# Substitutions in a Minibinder Against an SH3 Domain-Containing Protein

The target is an SH3 domain-containing protein from Cyanophyceae, possibly one domain of it: MKLNGLRLALGTGLVMGLSMPAIAQMAEVPTPNRSGDYTTAIMQGNRGNYYNRRWLVVDPDPTYLNCRLSPNGVVRSRIAPGAILTAEFVRNEAIVFQNGAPWLRVRGTDALTFAQPGQTLGTCYVRANRQYIAPINEDAR

The starting design is a helical minibinder of 65 residues: QEPSPYDRYRYMLQLRELILDGGGDPDRARAAFAAQARTNPDYGPDARWFLRMFEALLRFYRRAQ

The site combines strand residues of the target, including Leu56, Gly82 and Ile84, with neighboring loops. These loops offer nonpolar surfaces at Pro60, Pro81, Phe114 and Ile136, exposed backbone groups, and charges at Asp110 and Arg130. From the binder's first helix, Arg8, Tyr9 and Arg16 form hydrogen bonds to the target backbone, while Met12 and Leu13 cover target Leu56. From its third helix, Met53, Leu57 and Phe60 gather around target Pro81.

Every structure here is computed, and every binding outcome is inferred from those structures, with nothing measured. Each mutant is made from the working design, the best design so far, and compared with it.

## M12T

Taken alone, the M12T mutant may well bind more tightly than the starting design, according to the prediction. In the binder's first helix, Met12 reaches target Leu56, Pro81 and Gly82, whereas threonine touches only Leu56. The binder shifts, bringing its Trp49 and Arg52 against target Pro60 while giving up some other contacts. A compact, branched side chain may let the helices settle more favorably. M12T is carried forward.

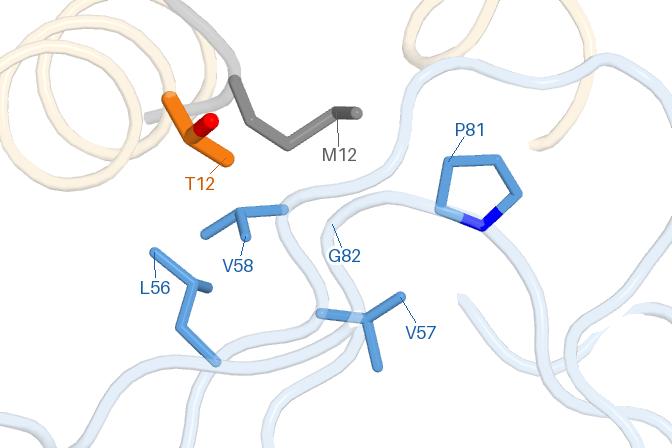
M12T with target Leu56, Val57, Val58, Pro81 and Gly82, showing the old side chain in gray, the new in orange and target residues in blue. Throughout, dashed lines are the polar contacts of just the one model drawn; the discussion ignores those that don't recur across predictions.

## R52L

The modeled complex suggests that R52L loosens binding relative to the working design. Arginine and leucine both rest against target Pro60 from the binder's third helix, so the contacts do not explain the loss. The binder keeps Arg52.

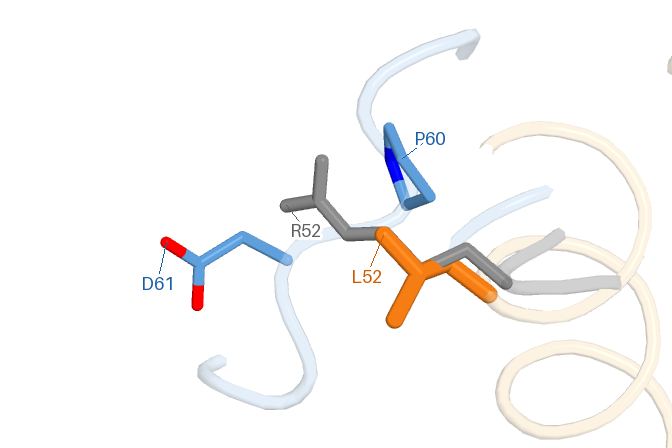
R52L beside target Pro60 and Asp61.

## M53F

Next to the working design, the M53F mutant is predicted to bind far worse. Binder Met53 lies along target Val58, Asp59 and Pro60, but phenylalanine meets only Pro60. The binder moves, and its Arg52 and Ala56 lose target Pro60 and Pro81, respectively. A rigid ring probably cannot follow this loop as flexible methionine does, and Met53 stays.

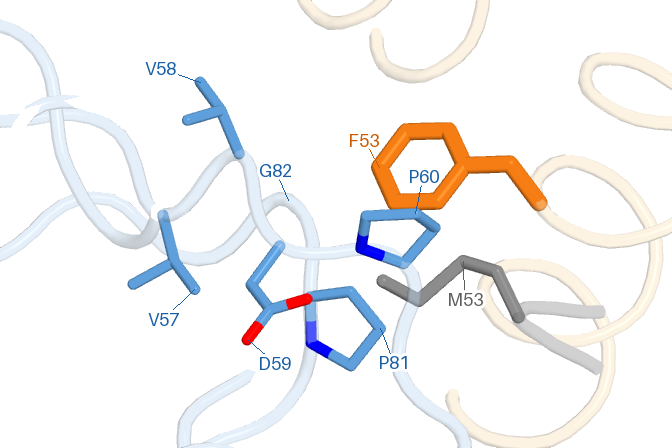
M53F with target Val57 through Pro60, Pro81 and Gly82.

## Y6D, R8E and A56L

Together, Y6D, R8E and A56L may well weaken binding greatly, as the prediction finds no reliable placement for the binder. In the working design, binder Tyr6 touches target Met26, binder Arg8 bonds to the backbone of target Arg130 and Gln131, and binder Ala56 fits against target Pro60 and Pro81. Glutamate cannot donate arginine's hydrogen bonds, and leucine may crowd the prolines, but the effects cannot be separated. None is kept.

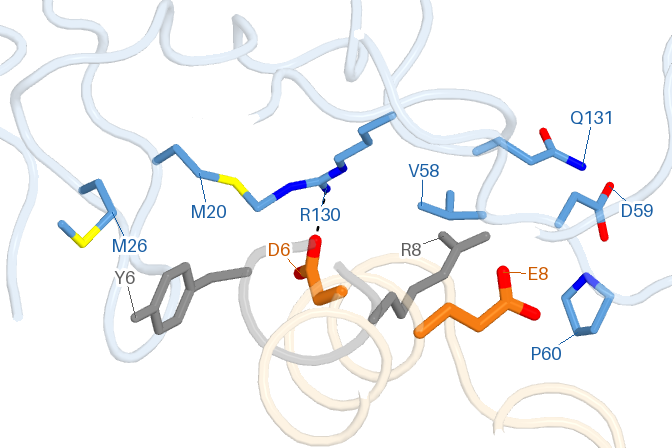
R8E and Y6D with target Met20, Met26, Val58 through Pro60, Arg130 and Gln131.

## R62E

The modeled complex suggests that R62E loosens binding. Arg62, near the end of the binder's third helix, touches target Ala115, while glutamate finds no lasting partner. Binder Phe60 also trades target Pro81 for Leu112. Either the shorter reach or the reversed charge could unsettle this end of the helix, and Arg62 is retained.

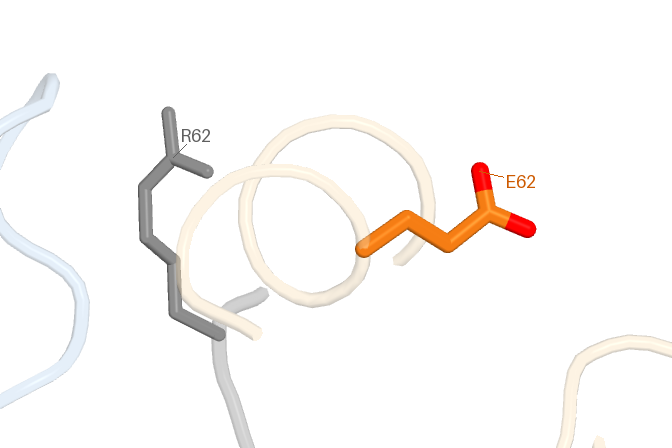
R62E, with the old binder laid onto the new pose and no target residue near enough to draw.

## R8F, L13M and R62H

Next to the working design, the mutant with R8F, L13M and R62H is predicted to bind far worse. No dependable complex emerges. Phenylalanine cannot reproduce the hydrogen bonds from binder Arg8 to the target backbone, and the other substitutions alter side chains that meet target Leu56 and Ala115. Any of them may contribute, and all are discarded.

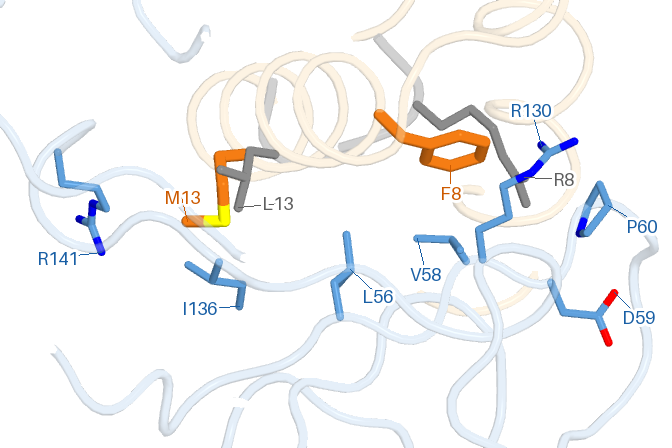
R8F and L13M with target Leu56, Val58 through Pro60, Arg130, Ile136 and Arg141.

## R8E, L13F and F60A

The mutant combining R8E, L13F and F60A may well bind far less tightly, with no convincing arrangement predicted. It reverses the charge at binder position 8, enlarges the side chain facing target Leu56, and removes a ring that covers target Tyr64, Ala80 and Pro81. The recurring loss of binder Arg8 is suggestive, although this mutant does not isolate it. The working design stands.

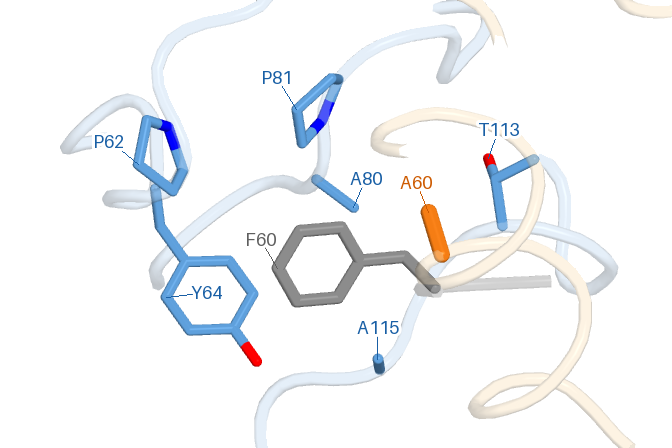
F60A in the mutant laid onto the earlier pose, with target Pro62, Tyr64, Ala80, Pro81, Thr113 and Ala115.

## P5D

The modeled complex suggests that P5D tightens binding. Pro5, at the start of the binder's first helix, simply leans against target Arg130. Aspartate preserves that contact and adds a salt bridge, while binder Leu20 gains contact with target Leu112. Pairing with the target's positive charge is the likely benefit. P5D joins M12T in the working design.

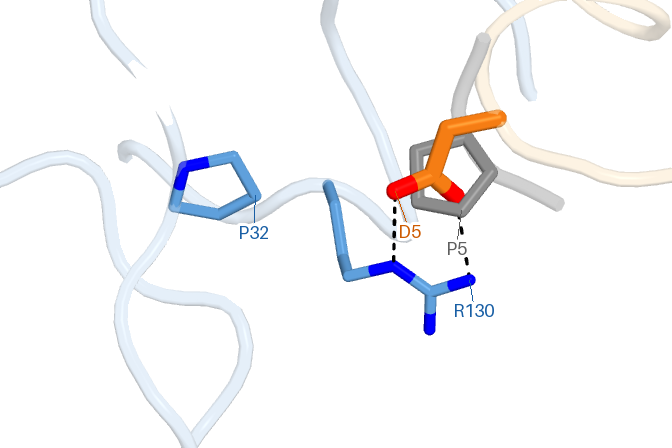
P5D beside target Pro32 and Arg130.

## F33L

Next to the working design, the F33L mutant is predicted to bind about equally well. Position 33 lies in the binder's second helix, where neither side chain consistently reaches the target. Binder Met53 gains contact with target Asp59 to no evident advantage, and the substitution is not adopted.

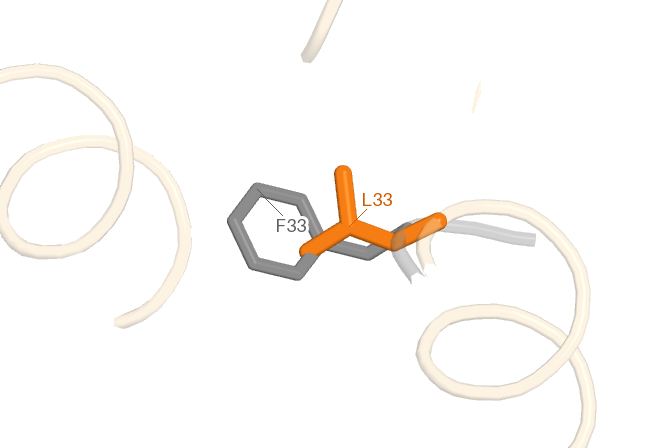
F33L, with the old binder laid onto the new pose and no target residue within drawing range.

## R52N

Taken alone, R52N may well make binding less tight, judging by the model. Binder Arg52 lies against target Pro60, which asparagine only grazes, and binder Leu20 loses target Leu112. Since leucine also falls short here, arginine's length or charge may matter beyond simply touching the proline. Arg52 stays.

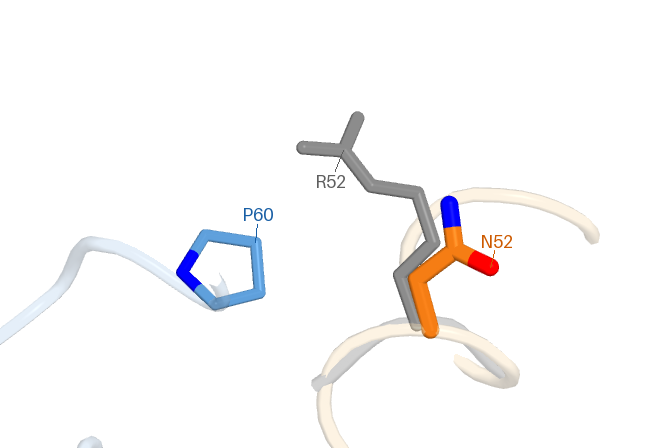
R52N beside target Pro60.

## R8L

Modeling suggests that R8L loosens binding greatly. In the working design, binder Arg8 forms a hydrogen bond to the backbone of target Arg130, despite their like charges. With leucine, the binder has no reliable position on the target. This substitution isolates position 8 and implies that a long hydrogen-bond donor is worth the possible repulsion. Arg8 is retained.

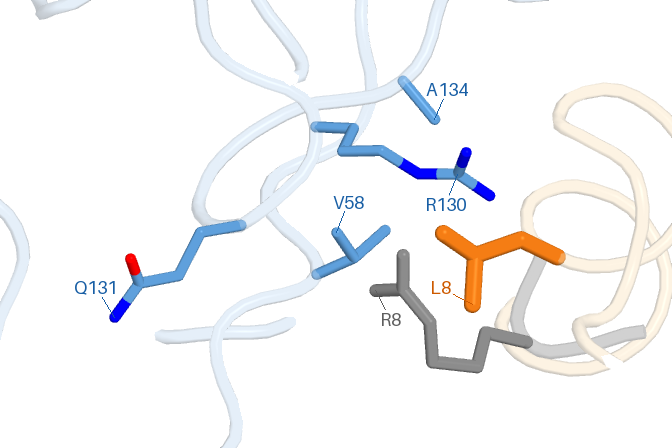
R8L with target Val58, Arg130, Gln131 and Ala134.

## Y9E

Next to the working design, the Y9E mutant is predicted to bind worse. Binder Tyr9 spans target Leu56, Ala134 and Ile136 and bonds to the backbone of target Asn137. Glutamate keeps a bond to Asn137 and contact with Ile136, but leaves Leu56 and Ala134 as the binder shifts. The ring's nonpolar coverage therefore seems to matter, and Tyr9 stays.

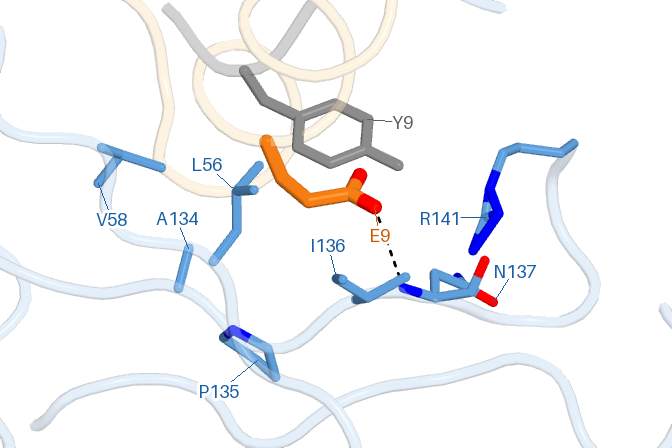
Y9E with target Leu56, Val58, Ala134 through Asn137 and Arg141.

## Y9S, R16Y and W49L

Together, Y9S, R16Y and W49L may well weaken binding greatly, since no trustworthy complex is predicted. Besides Tyr9, the binder gives up Trp49, which meets target Pro60, and Arg16. That arginine bonds to the backbone of target Gly82, touches target Ile84 and forms a salt bridge with target Asp110. The loss cannot be assigned to one substitution, and none is kept.

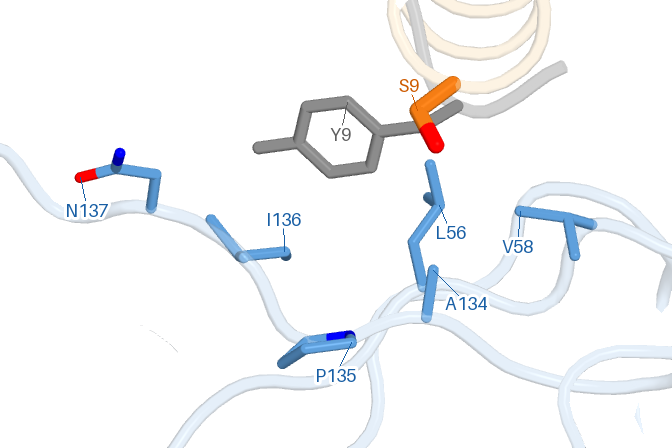
Y9S in the mutant laid onto the earlier pose, with target Leu56, Val58 and Ala134 through Asn137.

## D5E

The modeled complex suggests that D5E loosens binding. Glutamate preserves the salt bridge to target Arg130 and even adds contact with target Pro32, so the contacts offer no clear cause. The shorter aspartate may hold its charge in place at less cost in flexibility. The binder keeps Asp5.

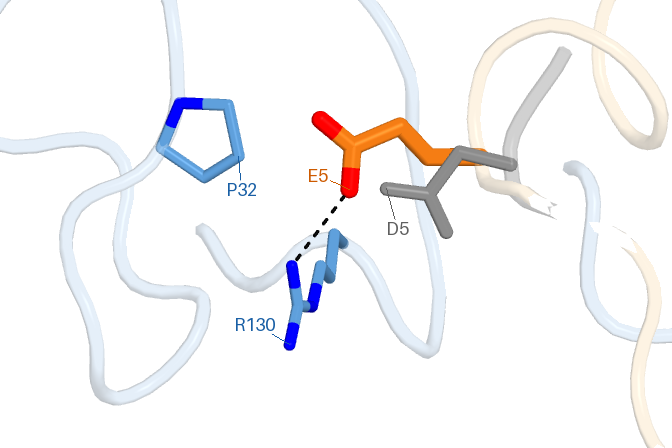
D5E beside target Pro32 and Arg130.

## T12S

Next to the working design, the T12S mutant is predicted to bind far worse. Both side chains touch target Leu56. Elsewhere, binder Arg16 and Leu57 gain target Phe114, while binder Leu20 and Tyr61 lose target Leu112. These changes hardly explain so large a loss, but threonine may fill a space that serine underfills and methionine crowds. Thr12 stays.

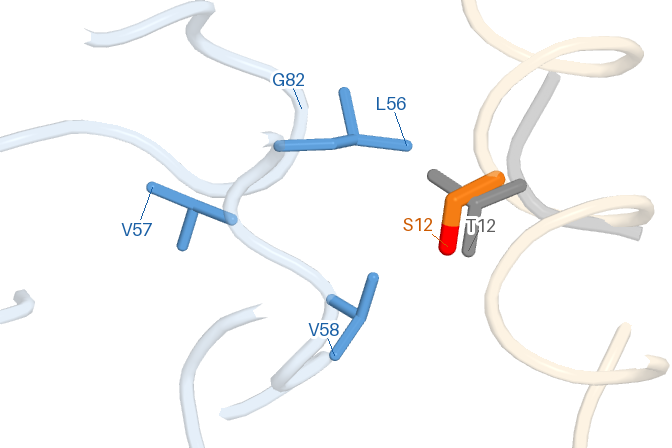
T12S with target Leu56, Val57, Val58 and Gly82.

## R16Y, R52F and R63L

The mutant with R16Y, R52F and R63L may well bind far less tightly, its predicted placement being unreliable. Tyrosine cannot replace the salt bridge from binder Arg16 to target Asp110. The binder also loses Arg52, beside target Pro60, and Arg63, which brushes target Tyr64. The missing bridge is one plausible cause among several, and all three substitutions are dropped.

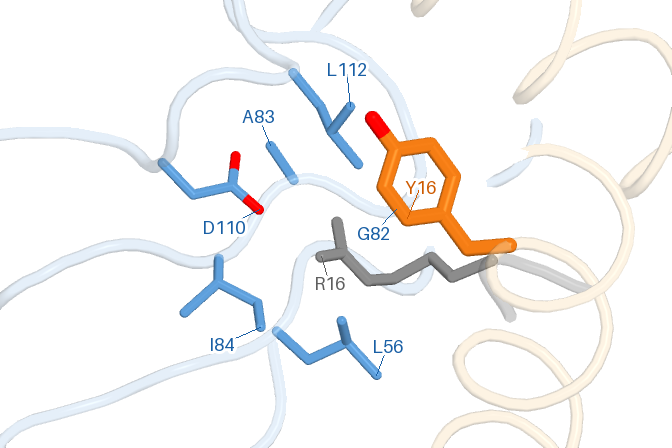
R16Y in the mutant laid onto the earlier pose, with target Leu56, Gly82 through Ile84, Asp110 and Leu112.

## Y9L, R16L and L57M

Modeling suggests that Y9L, R16L and L57M together loosen binding greatly, leaving no well-defined complex. Leucine side chains cannot supply the hydrogen bonds of binder Tyr9 and Arg16 or the bridge to target Asp110. Binder Leu57, which meets target Pro81 and Gly82, changes at the same time, so its share is unknown. The working design is unchanged.

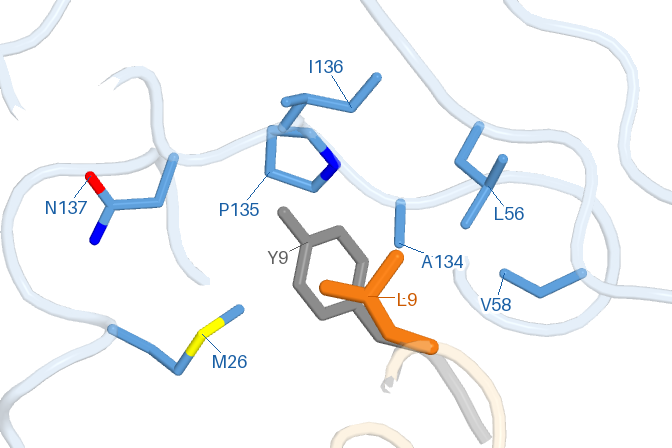
Y9L in the mutant laid onto the earlier pose, with target Met26, Leu56, Val58 and Ala134 through Asn137.

## A56T, L57M and F60A

Next to the working design, the mutant with A56T, L57M and F60A is predicted to bind better. In the binder's third helix, Thr56 keeps alanine's contact with target Pro81 and adds a hydrogen bond to the backbone of target Pro60. Binder Met57 retains target Pro81 and Gly82 and extends to Phe114. Binder Ala60 still touches target Tyr64 but relinquishes Ala80, Pro81 and Phe114. Elsewhere, binder Arg8 gains a bond to the backbone of target Gln131.

Removing the ring may make room for its enlarged neighbors, although no single substitution can take the credit. L57M and F60A each appear earlier in unfavorable combinations, which shows why such a combination does not rule out all its members. All three substitutions are carried forward.

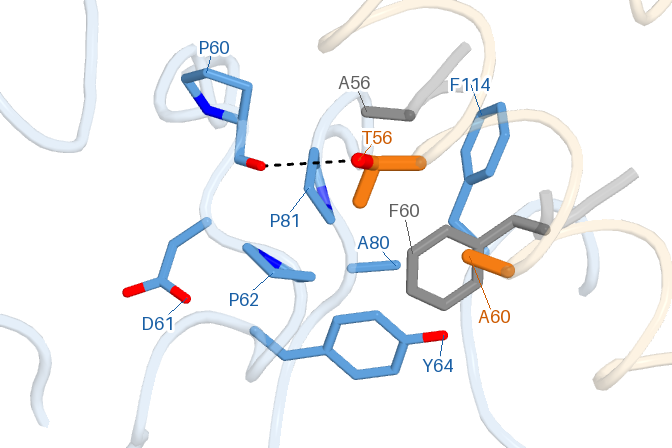
F60A and A56T with target Pro60 through Pro62, Tyr64, Ala80, Pro81 and Phe114.

## E17R

Taken alone, E17R may well leave predicted binding about as tight as in the working design. Although position 17 adjoins Arg16 in the binder's first helix, neither glutamate nor arginine there holds a target contact. That probably explains why reversing the charge matters so little. Glu17 stays.

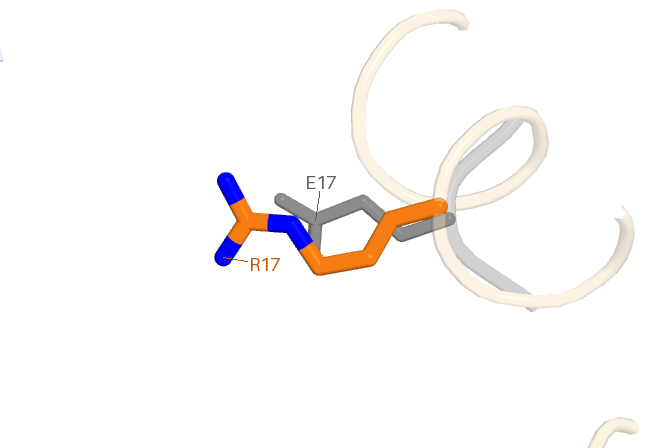
E17R, with no target residue close enough to draw.

## The final design

The best design carries P5D, M12T, A56T, L57M and F60A: QEPSDYDRYRYTLQLRELILDGGGDPDRARAAFAAQARTNPDYGPDARWFLRMFETMLRAYRRAQ

It is predicted to bind far better than the starting design, and its interface is modeled with confidence.

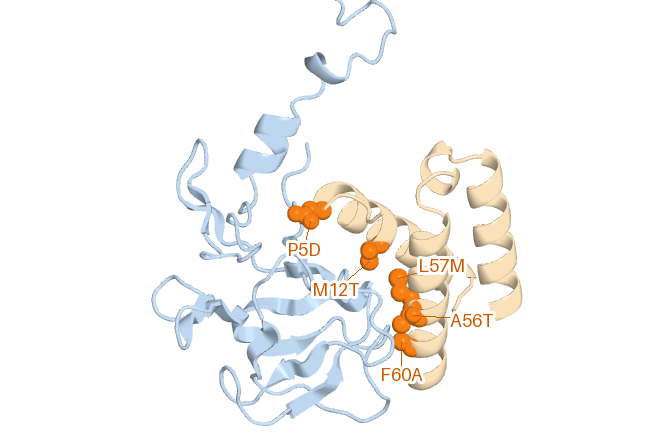
The final complex, with the target in pale blue, the binder in pale orange and side chains that differ from the start as orange spheres.

## What this target wants from a binder

On the binder's first helix, the predictions favor polar anchors around a nonpolar center. Binder Asp5 pairs with target Arg130, and binder Arg8 bonds to the backbone of the same loop. Binder Arg16 engages target Gly82 and Asp110. Between them, binder Tyr9, Thr12 and Leu13 cover target Leu56, with the tyrosine also bonding to the backbone of target Asn137.

On the third helix, they favor side chains that fit around the target's prolines. Binder Trp49, Arg52 and flexible Met53 meet target Pro60, while binder Thr56 bonds to its backbone. That threonine is favored in combination with binder Met57, against target Pro81 and Phe114, and a small alanine at binder position 60.

The predictions argue most strongly against replacing binder Arg8, trimming Thr12 to serine, placing phenylalanine at position 53, or removing Arg16 along with other interface residues. They also disfavor glutamate at binder positions 5, 9 and 62, and leucine or asparagine at 52. At this site, the modeled preference is for side chains of the appropriate length and shape that keep the hydrogen bonds to the target's backbone.